Researcher: The target is a ribosomal protein eL8/eL30/eS12/Gadd45 domain-containing protein from Lactobacillaceae: MTPEQQLLNLLGLAQRAGQLVTGEPMVLAAIKAGNIRFLWVANDMGASSKKKLTDKASFYHVPVSTAFNVAELSQATGRQRSALGVSNAGFAKKMQTLLDKMK

The starting binder is a nanobody: EVQLVESGGGLVQPGGSLTLSCAASGFTVSGRQMAWYRQAPGKKRELVAGIVPNGNTFYADSVKGRFTISRDNAKNSVYLQMNSLRAEDTAVYYCAAADDDDDDDGDLKYWGQGTLVTVSS

Computed backbone of the complex, before any changes:
């Protein structure tokens, strides 16, 4: 199983475990509050929203990945999603490890 | 049909406390992102507090340490306990919920009508 597929499976697990914050207003607020350990932003997300999210994450030192598009994030989580804030440190660490393997 | 109804607003003195309630119908609160927002006159609507399905909470800096969001699954309700209230907390407070079935960015789709909190001597 490729690191990409393992990441998508892990996103599905994080969704079922209630460890994802979704929706741009909620994700932005959760980043500011220090509740987001890792941020997924779809690479085909609208430019204004993508910039707002990535700028906020950068300001608060939250790691960001754009490795997947809306379709991939949505299939992995079972809902249409363009941005996902990971609120659990354990999931975030596993995601970072898998991303490092993709390089 | 999803409906959110806020209650508990009123007039309170500085330093006082209020508890806001948000009763939900048409869905269960336990499976959703829920939030409290507020809008003061002449200002943009701002996030006050949020709660995610796993029970994690987050707060705006201006209310951290004074406000507590909580959820009661048995009553299908979300609460905002507001302590040490200040004049700048005067606003209309709104309950909001994300839609689990939304095919878009997971925006907060459902909003209540709001409840007014006035903090004044």
């Amino acid at each position: 199983m490729t690191p990409e597929q393992q990441l998508l499976n892990l996103l599905g697990l994080a969704q079922r475990a209630g460890q994802l914050v979704t929706g741009e207003p909620m994700v932005l607020a959760a980043i500011k509050a220090g509740n987001i350990r890792f941020l997924w932003v779809a690479n085909d997300m609208g430019a204004s929203s993508k910039k707002k999210l990535t700028d906020k994450a950068s300001f608060y030192h939250v790691p960001v990945s754009t490795a997947f598009n809306v379709a991939e994030l949505s299939q992995a989580t079972g809902r249409q999603r363009s941005a996902l804030g990971v609120s659990n440190a354990g999931f975030a660490k596993k995601m970072q490890t898998l991303l490092d393997k993709m390089k | 049909e999803v409906q959110l109804v806020e209650s508990g607003g009123g007039l309170v003195q500085p330093g006082g406390s209020l508890t806001l309630s948000c009763a939900a119908s048409g869905f269960t609160v336990s499976g959703r992102q829920m939030a409290w927002y507020r809008q003061a006159p002449g200002k943009k609507r701002e996030l006050v507090a949020g709660i995610v399905p796993n029970g994690n909470t987050f707060y705006a800096d201006s209310v951290k340490g004074r406000f507590t969001i909580s959820r009661d699954n048995a009553k299908n309700s979300v609460y905002l306990q507001m302590n040490s209230l200040r004049a700048e907390d005067t606003a209309v407070y709104y309950c909001a919920a994300a839609d689990d079935d939304d095919d878009d960015d997971g925006d907060l789709k459902y909003w209540g009508q709001g409840t007014l909190v006035t903090v004044s001597s």

What site are we looking at?

Modeller: It includes a target helix bearing Pro25, Met26, Ala29, Ala30 and Lys32, flanked by the Gly18 to Gly23 loop and by Asn35. Another target loop presents a polar, positively charged stretch: Arg79, Gln80, Arg81 and Ser82. Numbering is sequential along each chain, without an antibody scheme. All structures and outcomes here are computed predictions, not measurements.

Researcher: What does Gly106→His do in the binder's CDR3?

Modeller: It ranks lower than the starting design. Neither has a reliable predicted pose, so contacts cannot explain the difference, and glycine stays.

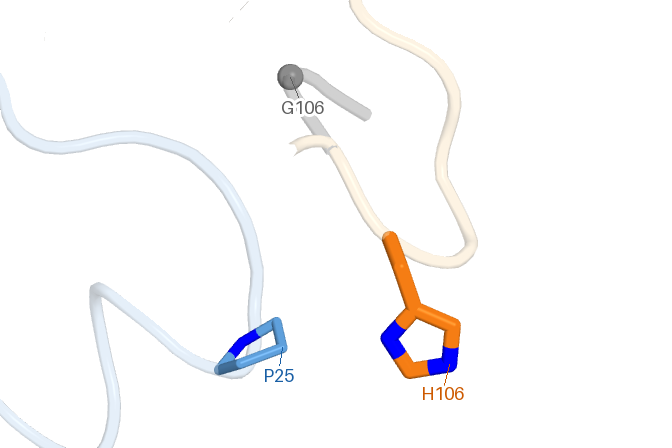
Gly106→His is shown near target Pro25, with the old binder laid onto the new pose, the old residue gray, the new one orange and the target blue. Only one of the repeated predictions is pictured each time, with dashes for its possible hydrogen bonds; a bond that most other predictions lack is treated as absent in the text.

Researcher: And Ala98→Glu, also in CDR3?

Modeller: This variant ranks higher and becomes the parent sequence, on which further changes are made. There is now a credible pose, with Glu98 hydrogen bonding to target Thr22 and forming salt bridges with Arg79 and Arg81. A carboxylate plausibly anchors the loop to this basic patch as alanine's methyl group cannot.

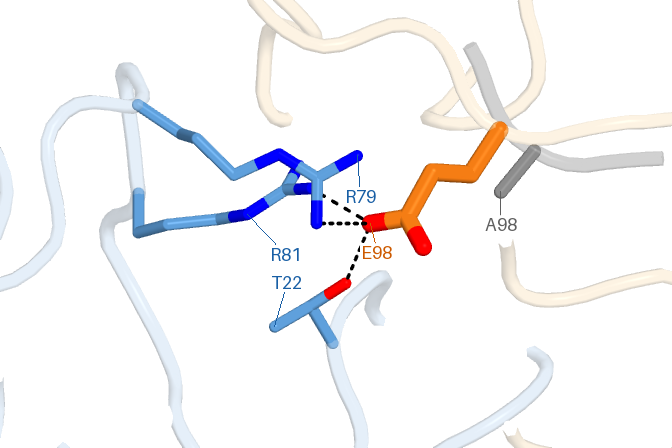
Ala98→Glu is shown with target Thr22, Arg79 and Arg81.

Researcher: What about Ala35→Trp in CDR1?

Modeller: That ranks far lower. The alanine just grazes target Met26, and with tryptophan the binder cannot be placed reliably. There is probably too little room for an indole ring.

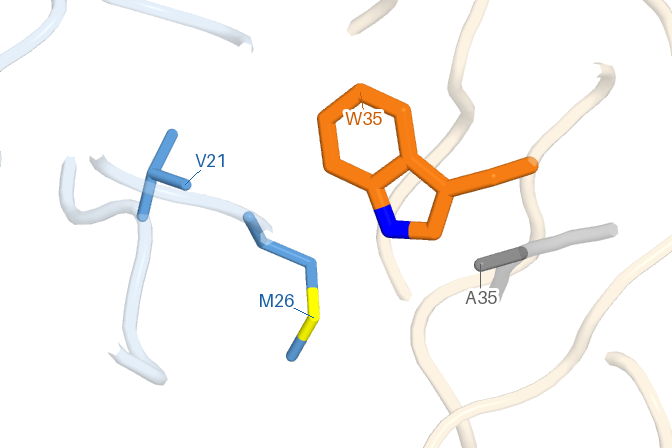
Ala35→Trp appears with target Val21 and Met26.

Researcher: Suppose Gln33→Arg in CDR1 comes with Asp101→Thr in CDR3.

Modeller: The pair ranks far lower and leaves the pose uncertain. In the parent sequence, Gln33 hydrogen bonds to the backbone of target Thr22 and rests against Met26, while Asp101 has no lasting contact. That makes position 33 the likelier cause, though the changes are not separated.

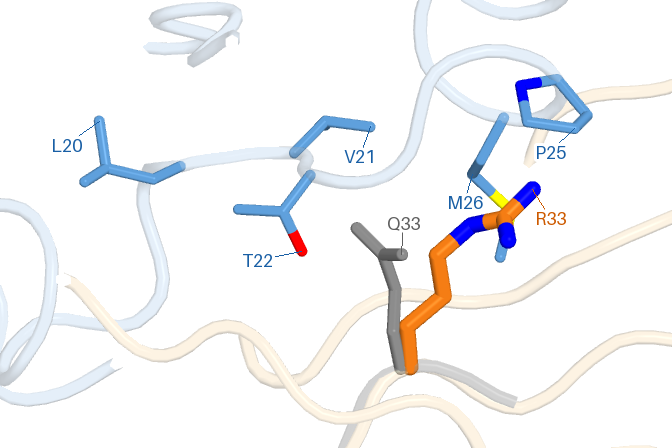
Gln33→Arg is laid onto the earlier pose, beside target Val21, Thr22 and Met26.

Researcher: How does Asp107→Asn in CDR3 fare?

Modeller: It ranks higher and is carried forward. Neither residue holds a steady contact with the target, but the surrounding loop changes its contacts. The backbone of binder Asp99 gains a hydrogen bond to target Arg79, and binder Asp102 lies against Arg79 and bonds backbone to backbone with Gln80. Binder Asp100 loses its salt bridge to Arg79. Removing a charge may help this very acidic loop settle.

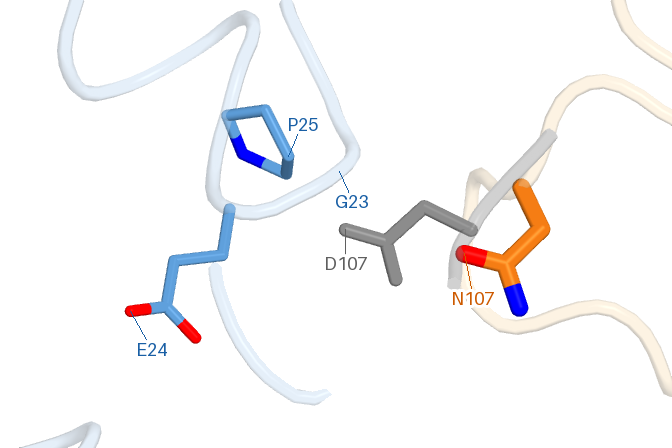
Asp107→Asn is shown with target Gly23, Glu24 and Pro25.

Researcher: What happens with Pro53→Arg in CDR2?

Modeller: It ranks about level, so proline stays. Both residues sit against target Gly18. Elsewhere, target Arg79 loses its salt bridge with binder Glu98 and its hydrogen bond to the binder's Asp99 backbone, at no evident net cost.

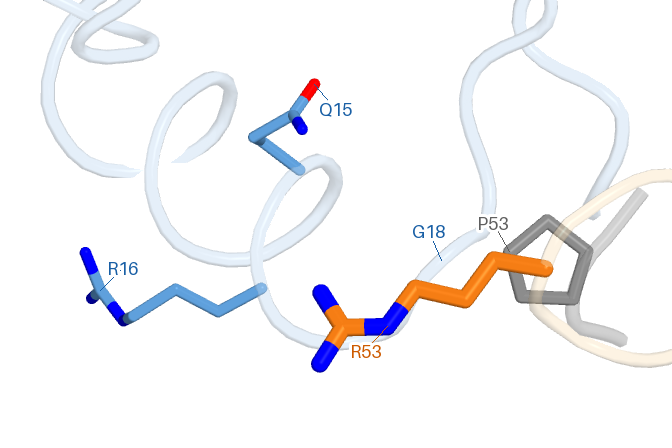
Pro53→Arg appears with target Gln15, Arg16 and Gly18.

Researcher: What about Gly50→Asn in CDR2 together with Asp105→Asn in CDR3?

Modeller: This variant ranks far lower, and no dependable pose emerges. In the parent sequence, Gly50 only brushes target Met26, while Asp105 lies against target Gln80 and Arg81 and hydrogen bonds to Ser82 and the Gln80 backbone. A new side chain at 50 could crowd the methionine, or losing the charge at 105 could loosen the loop. Either change might be responsible.

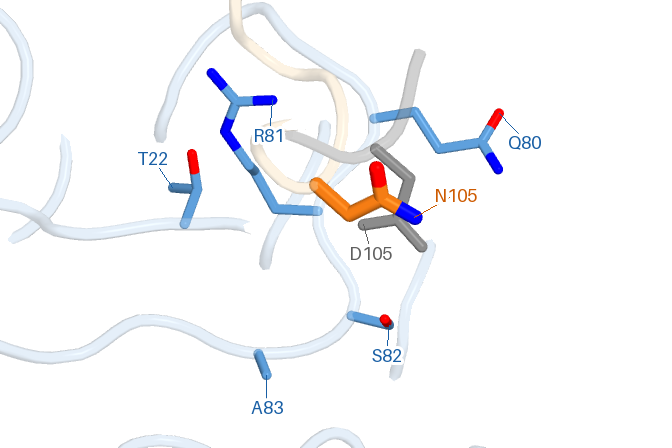
Asp105→Asn is laid onto the earlier pose, near target Gln80, Arg81 and Ser82.

Researcher: And Leu108→Met in CDR3?

Modeller: The ranking is essentially unchanged, and leucine is retained. Either hydrophobic side chain can lean on target Met26. Binder Gln33 gains a hydrogen bond to target Thr22, while binder Asp102 comes away from Arg79.

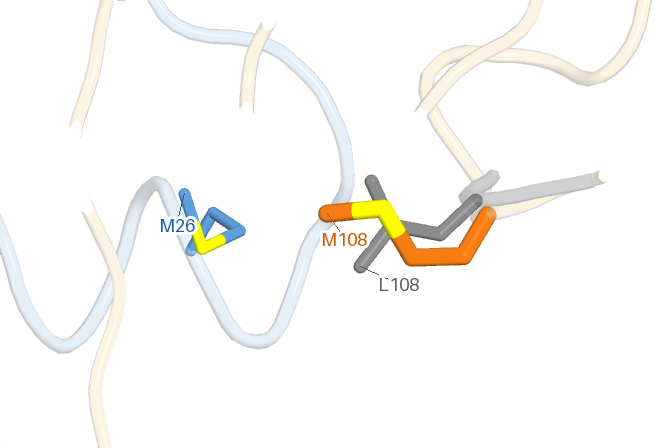
Leu108→Met is shown beside target Met26.

Researcher: How do Val52→Lys and Phe58→Ile fare together in CDR2?

Modeller: They rank far lower, with the binder's placement in doubt. Both original residues touch target Val21, and Phe58 also covers Met26, Ala29 and Ala30. A charged lysine may suit this nonpolar surface poorly, and branched isoleucine may fit it badly, but their effects cannot be told apart.

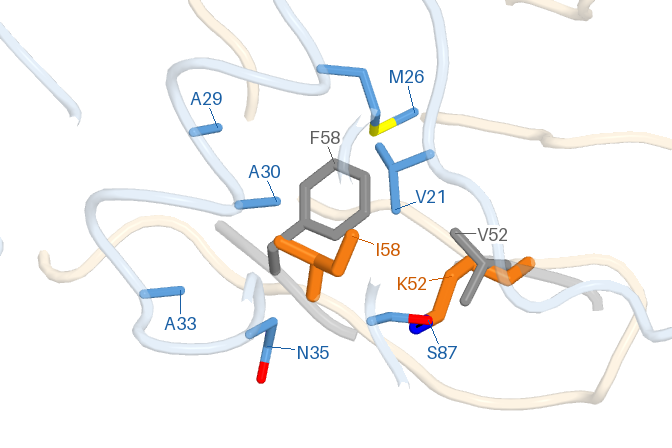
Val52→Lys and Phe58→Ile appear with target residues including Val21, Met26, Ala29 and Ala30.

Researcher: Back in CDR1, what does Gln33→Trp do?

Modeller: It ranks far lower than the parent sequence, and the pose becomes unreliable. A bulky, rigid ring probably cannot fit beside target Met26 while reaching the Thr22 backbone as glutamine's amide does.

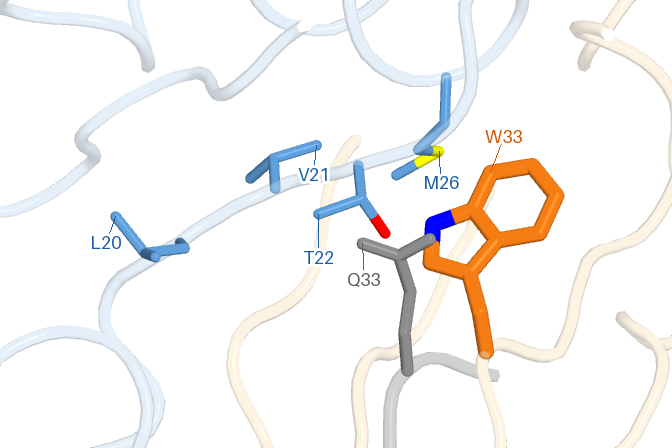
Gln33→Trp is shown with target Leu20, Val21, Thr22 and Met26.

Researcher: And Gln33→His?

Modeller: Histidine ranks lower, so glutamine stays. The ring still touches target Met26 and adds Val21, but its hydrogen bond goes to the backbone of Leu20 instead of Thr22. This suggests that glutamine's particular reach and geometry matter, beyond simply being polar.

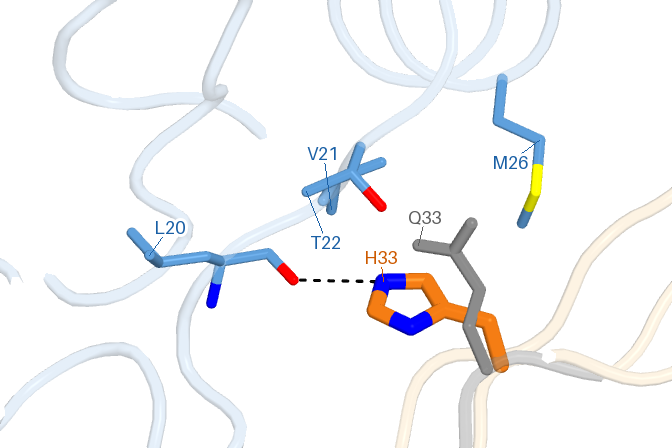
Gln33→His appears with target Leu20, Val21, Thr22 and Met26.

Researcher: What does Asp99→Gln do in CDR3?

Modeller: It ranks about the same and is not kept. The pose shifts, and this residue's backbone hydrogen bond moves from target Arg79 to Arg81. New packing appears against target Pro25, Asn35 and Gln80, while hydrogen bonds to Asn35 and Gln80 and packing against Arg79 are lost. The gains and losses seem to cancel.

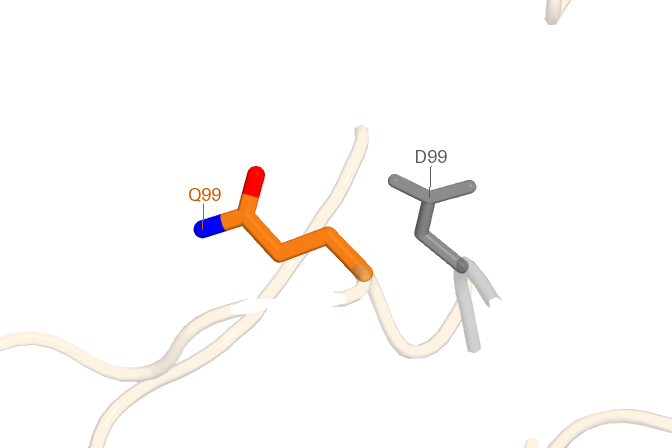
Asp99→Gln is shown with no target residue near enough to draw.

Researcher: What about Met34→Trp in CDR1?

Modeller: The rank hardly moves, and methionine remains. Either residue makes only glancing contact with target Met26. This side chain probably points away from the interface, which would explain why tryptophan is tolerated here but not at binder positions 33 and 35.

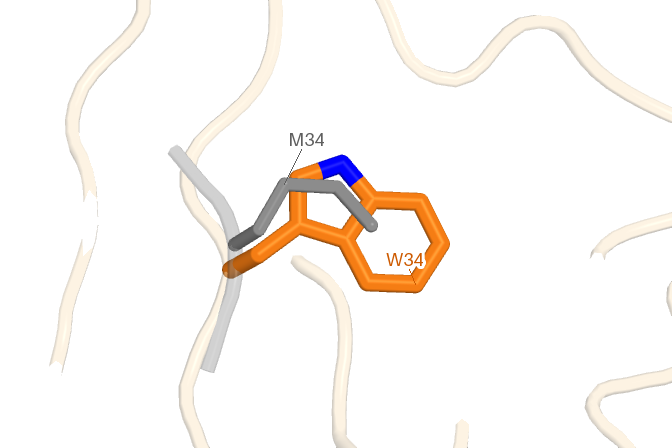
Met34→Trp appears without target residues, as none lies close enough to draw.

Researcher: And Phe58→Ala in CDR2?

Modeller: That ranks far higher and becomes the parent sequence. Alanine keeps contact with target Met26 and Ala29 but gives up Val21 and Ala30. Binder Leu47 now meets target Pro25, binder Asn56 meets target Asn35, and binder Asp100 regains its salt bridge to Arg79. Binder Asp99 and Asp102 lose contacts with that arginine, and binder Asp61 stops resting on target Lys32. Despite its many contacts, the phenyl ring may have kept the binder from seating well against the helix.

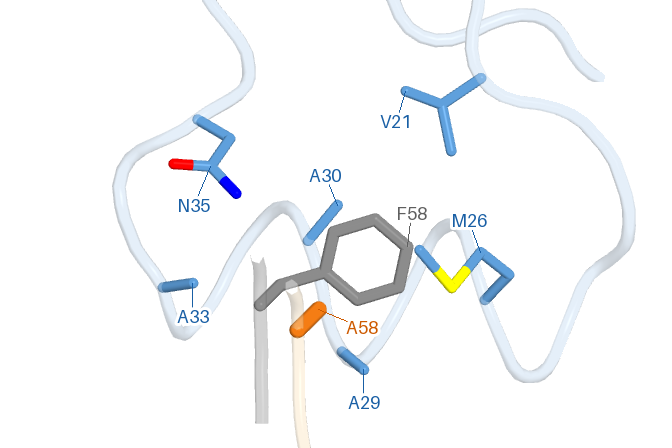
Phe58→Ala is shown with target Val21, Met26, Ala29, Ala30, Ala33 and Asn35.

Researcher: How does Asp105→Ala in CDR3 compare?

Modeller: It ranks on a par with the parent sequence, so aspartate stays. In this background neither residue has a persistent target contact. The salt bridge to target Arg79 passes from binder Asp100 to Asp99, and the binder's Asp101 backbone gains hydrogen bonds to Gln80. The loop's acidic residues seem able to stand in for one another.

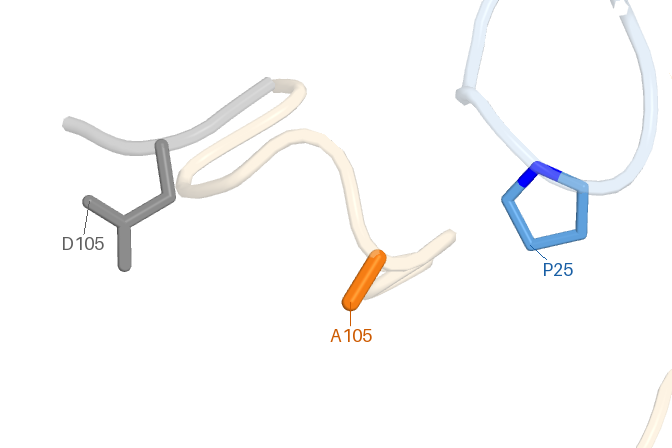
Asp105→Ala is shown near target Pro25, with the old binder laid onto the new pose.

Researcher: Suppose Pro53→Arg in CDR2 now comes with Asp99→Glu in CDR3.

Modeller: Together they rank higher, and both are carried forward. Where proline only grazes target Gly18, arginine lies against it and hydrogen bonds to the Gln15 backbone. Position 99 stays marginal: aspartate brushes target Arg79 and Arg81, glutamate only Arg81. The new hydrogen bond may help, but arginine alone makes no difference in the earlier background, so the gain could depend on Glu99 or on Ala58.

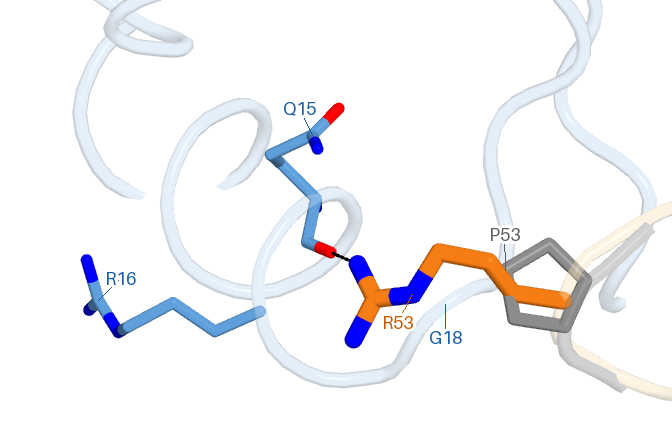
Pro53→Arg is shown beside target Gln15, Arg16 and Gly18.

Researcher: What about Val52→Tyr with Asn56→Leu, both in CDR2?

Modeller: This variant ranks higher and takes over as the parent sequence. Tyrosine keeps valine's contact with target Val21 and extends to Met26 and Ala30, touching both and hydrogen bonding to their backbones. Leucine rests on target Asn35, as asparagine does. The pose shifts: binder Arg53 trades Gln15 for hydrogen bonds to target Thr22 and the Leu20 backbone, and binder Ala35 settles against Met26, while binder Leu47 leaves Pro25 and Ala58 leaves Met26. A ring tipped with a hydroxyl plausibly suits this nonpolar patch edged by backbone, though leucine may contribute too.

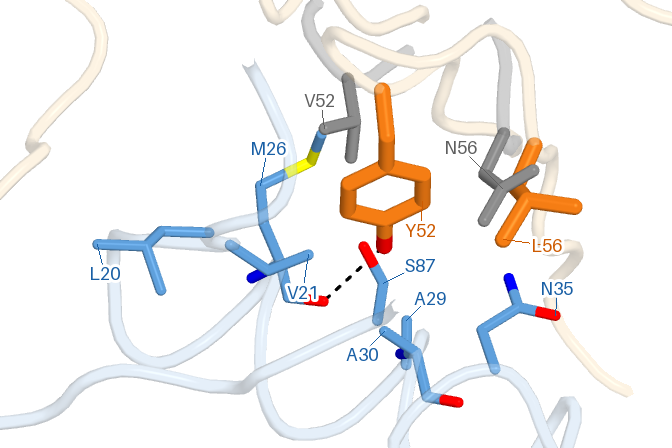
Val52→Tyr and Asn56→Leu appear with target residues including Val21, Met26, Ala30 and Asn35.

Researcher: And Glu99→Lys in CDR3?

Modeller: There is no real difference in rank, and glutamate is retained. Neither residue engages the target steadily, though binder Leu108 gains contact with target Met26. Tolerance of a charge reversal suggests that this side chain contributes little in this pose.

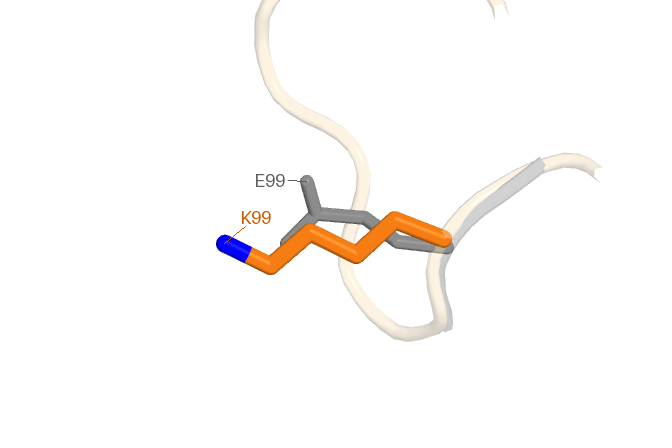
Glu99→Lys is shown with no target residue close enough to include.

Researcher: What does Ala35→Leu do in CDR1?

Modeller: It ranks far lower. Leucine touches target Met26 as alanine does, but the pose moves. Binder Tyr52 loses its hydrogen bonds to the Met26 and Ala30 backbones, and binder Arg53 loses its bond to Leu20. New contacts with target Pro25, Asn35 and Gln15 apparently do not compensate. As with tryptophan, the extra bulk probably pushes the binder out of place.

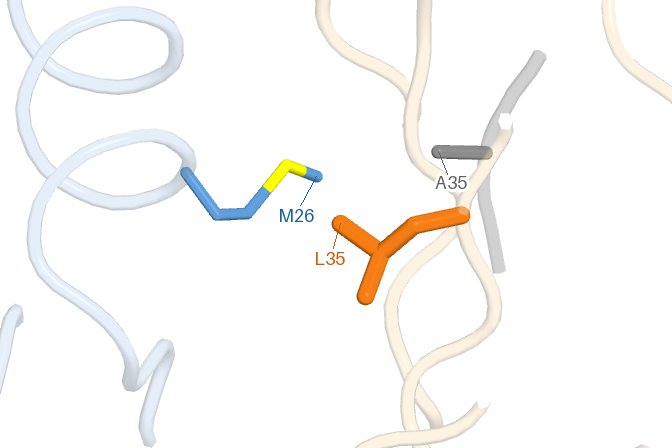
Ala35→Leu is shown against target Met26.

Researcher: Which design ranks highest overall?

Modeller: The one carrying Val52→Tyr, Pro53→Arg, Asn56→Leu, Phe58→Ala, Ala98→Glu, Asp99→Glu and Asp107→Asn. It ranks far higher than the start and has a confidently predicted interface. Its sequence is: EVQLVESGGGLVQPGGSLTLSCAASGFTVSGRQMAWYRQAPGKKRELVAGIYRNGLTAYADSVKGRFTISRDNAKNSVYLQMNSLRAEDTAVYYCAAEEDDDDDDGNLKYWGQGTLVTVSS

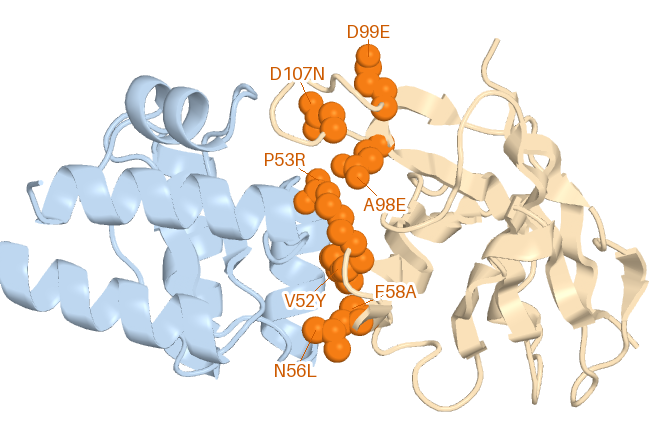
The whole final complex is shown with the target pale blue, the binder pale orange and the side chains that differ from the start as orange spheres.

Researcher: So what does this target want from a binder?

Modeller: The predictions favor a close fit around target Met26, with a small alanine at binder position 35, framework Leu47 alongside, and glutamine at 33 reaching the Thr22 backbone. In CDR2 they favor alanine over phenylalanine at 58, along with an aromatic hydrogen bonder at 52 and a long donor at 53, although Tyr52 and Arg53 each arrive with a second change, and Arg53 sits near the like charge of target Arg81. Around these, binder Asn54 hydrogen bonds to target Gln19 and Ser87, binder Leu56 and Thr57 meet target Asn35, and framework Asp61 pairs with target Lys32.

Against the target's Arg79 to Ser82 stretch, the predictions favor an acidic CDR3, whose final contacts come from Asp100, Asp102, Asp103 and Asp105, often through backbone atoms. Glutamate at 98 and neutral asparagine at 107 each raise the rank when introduced, though neither is among the final contacts. The main things to avoid are added bulk at binder position 35 and replacing Gln33. The pairs Gly50→Asn with Asp105→Asn and Val52→Lys with Phe58→Ile are also strongly disfavored, while positions 34, 99 and 108 tolerate the changes tried.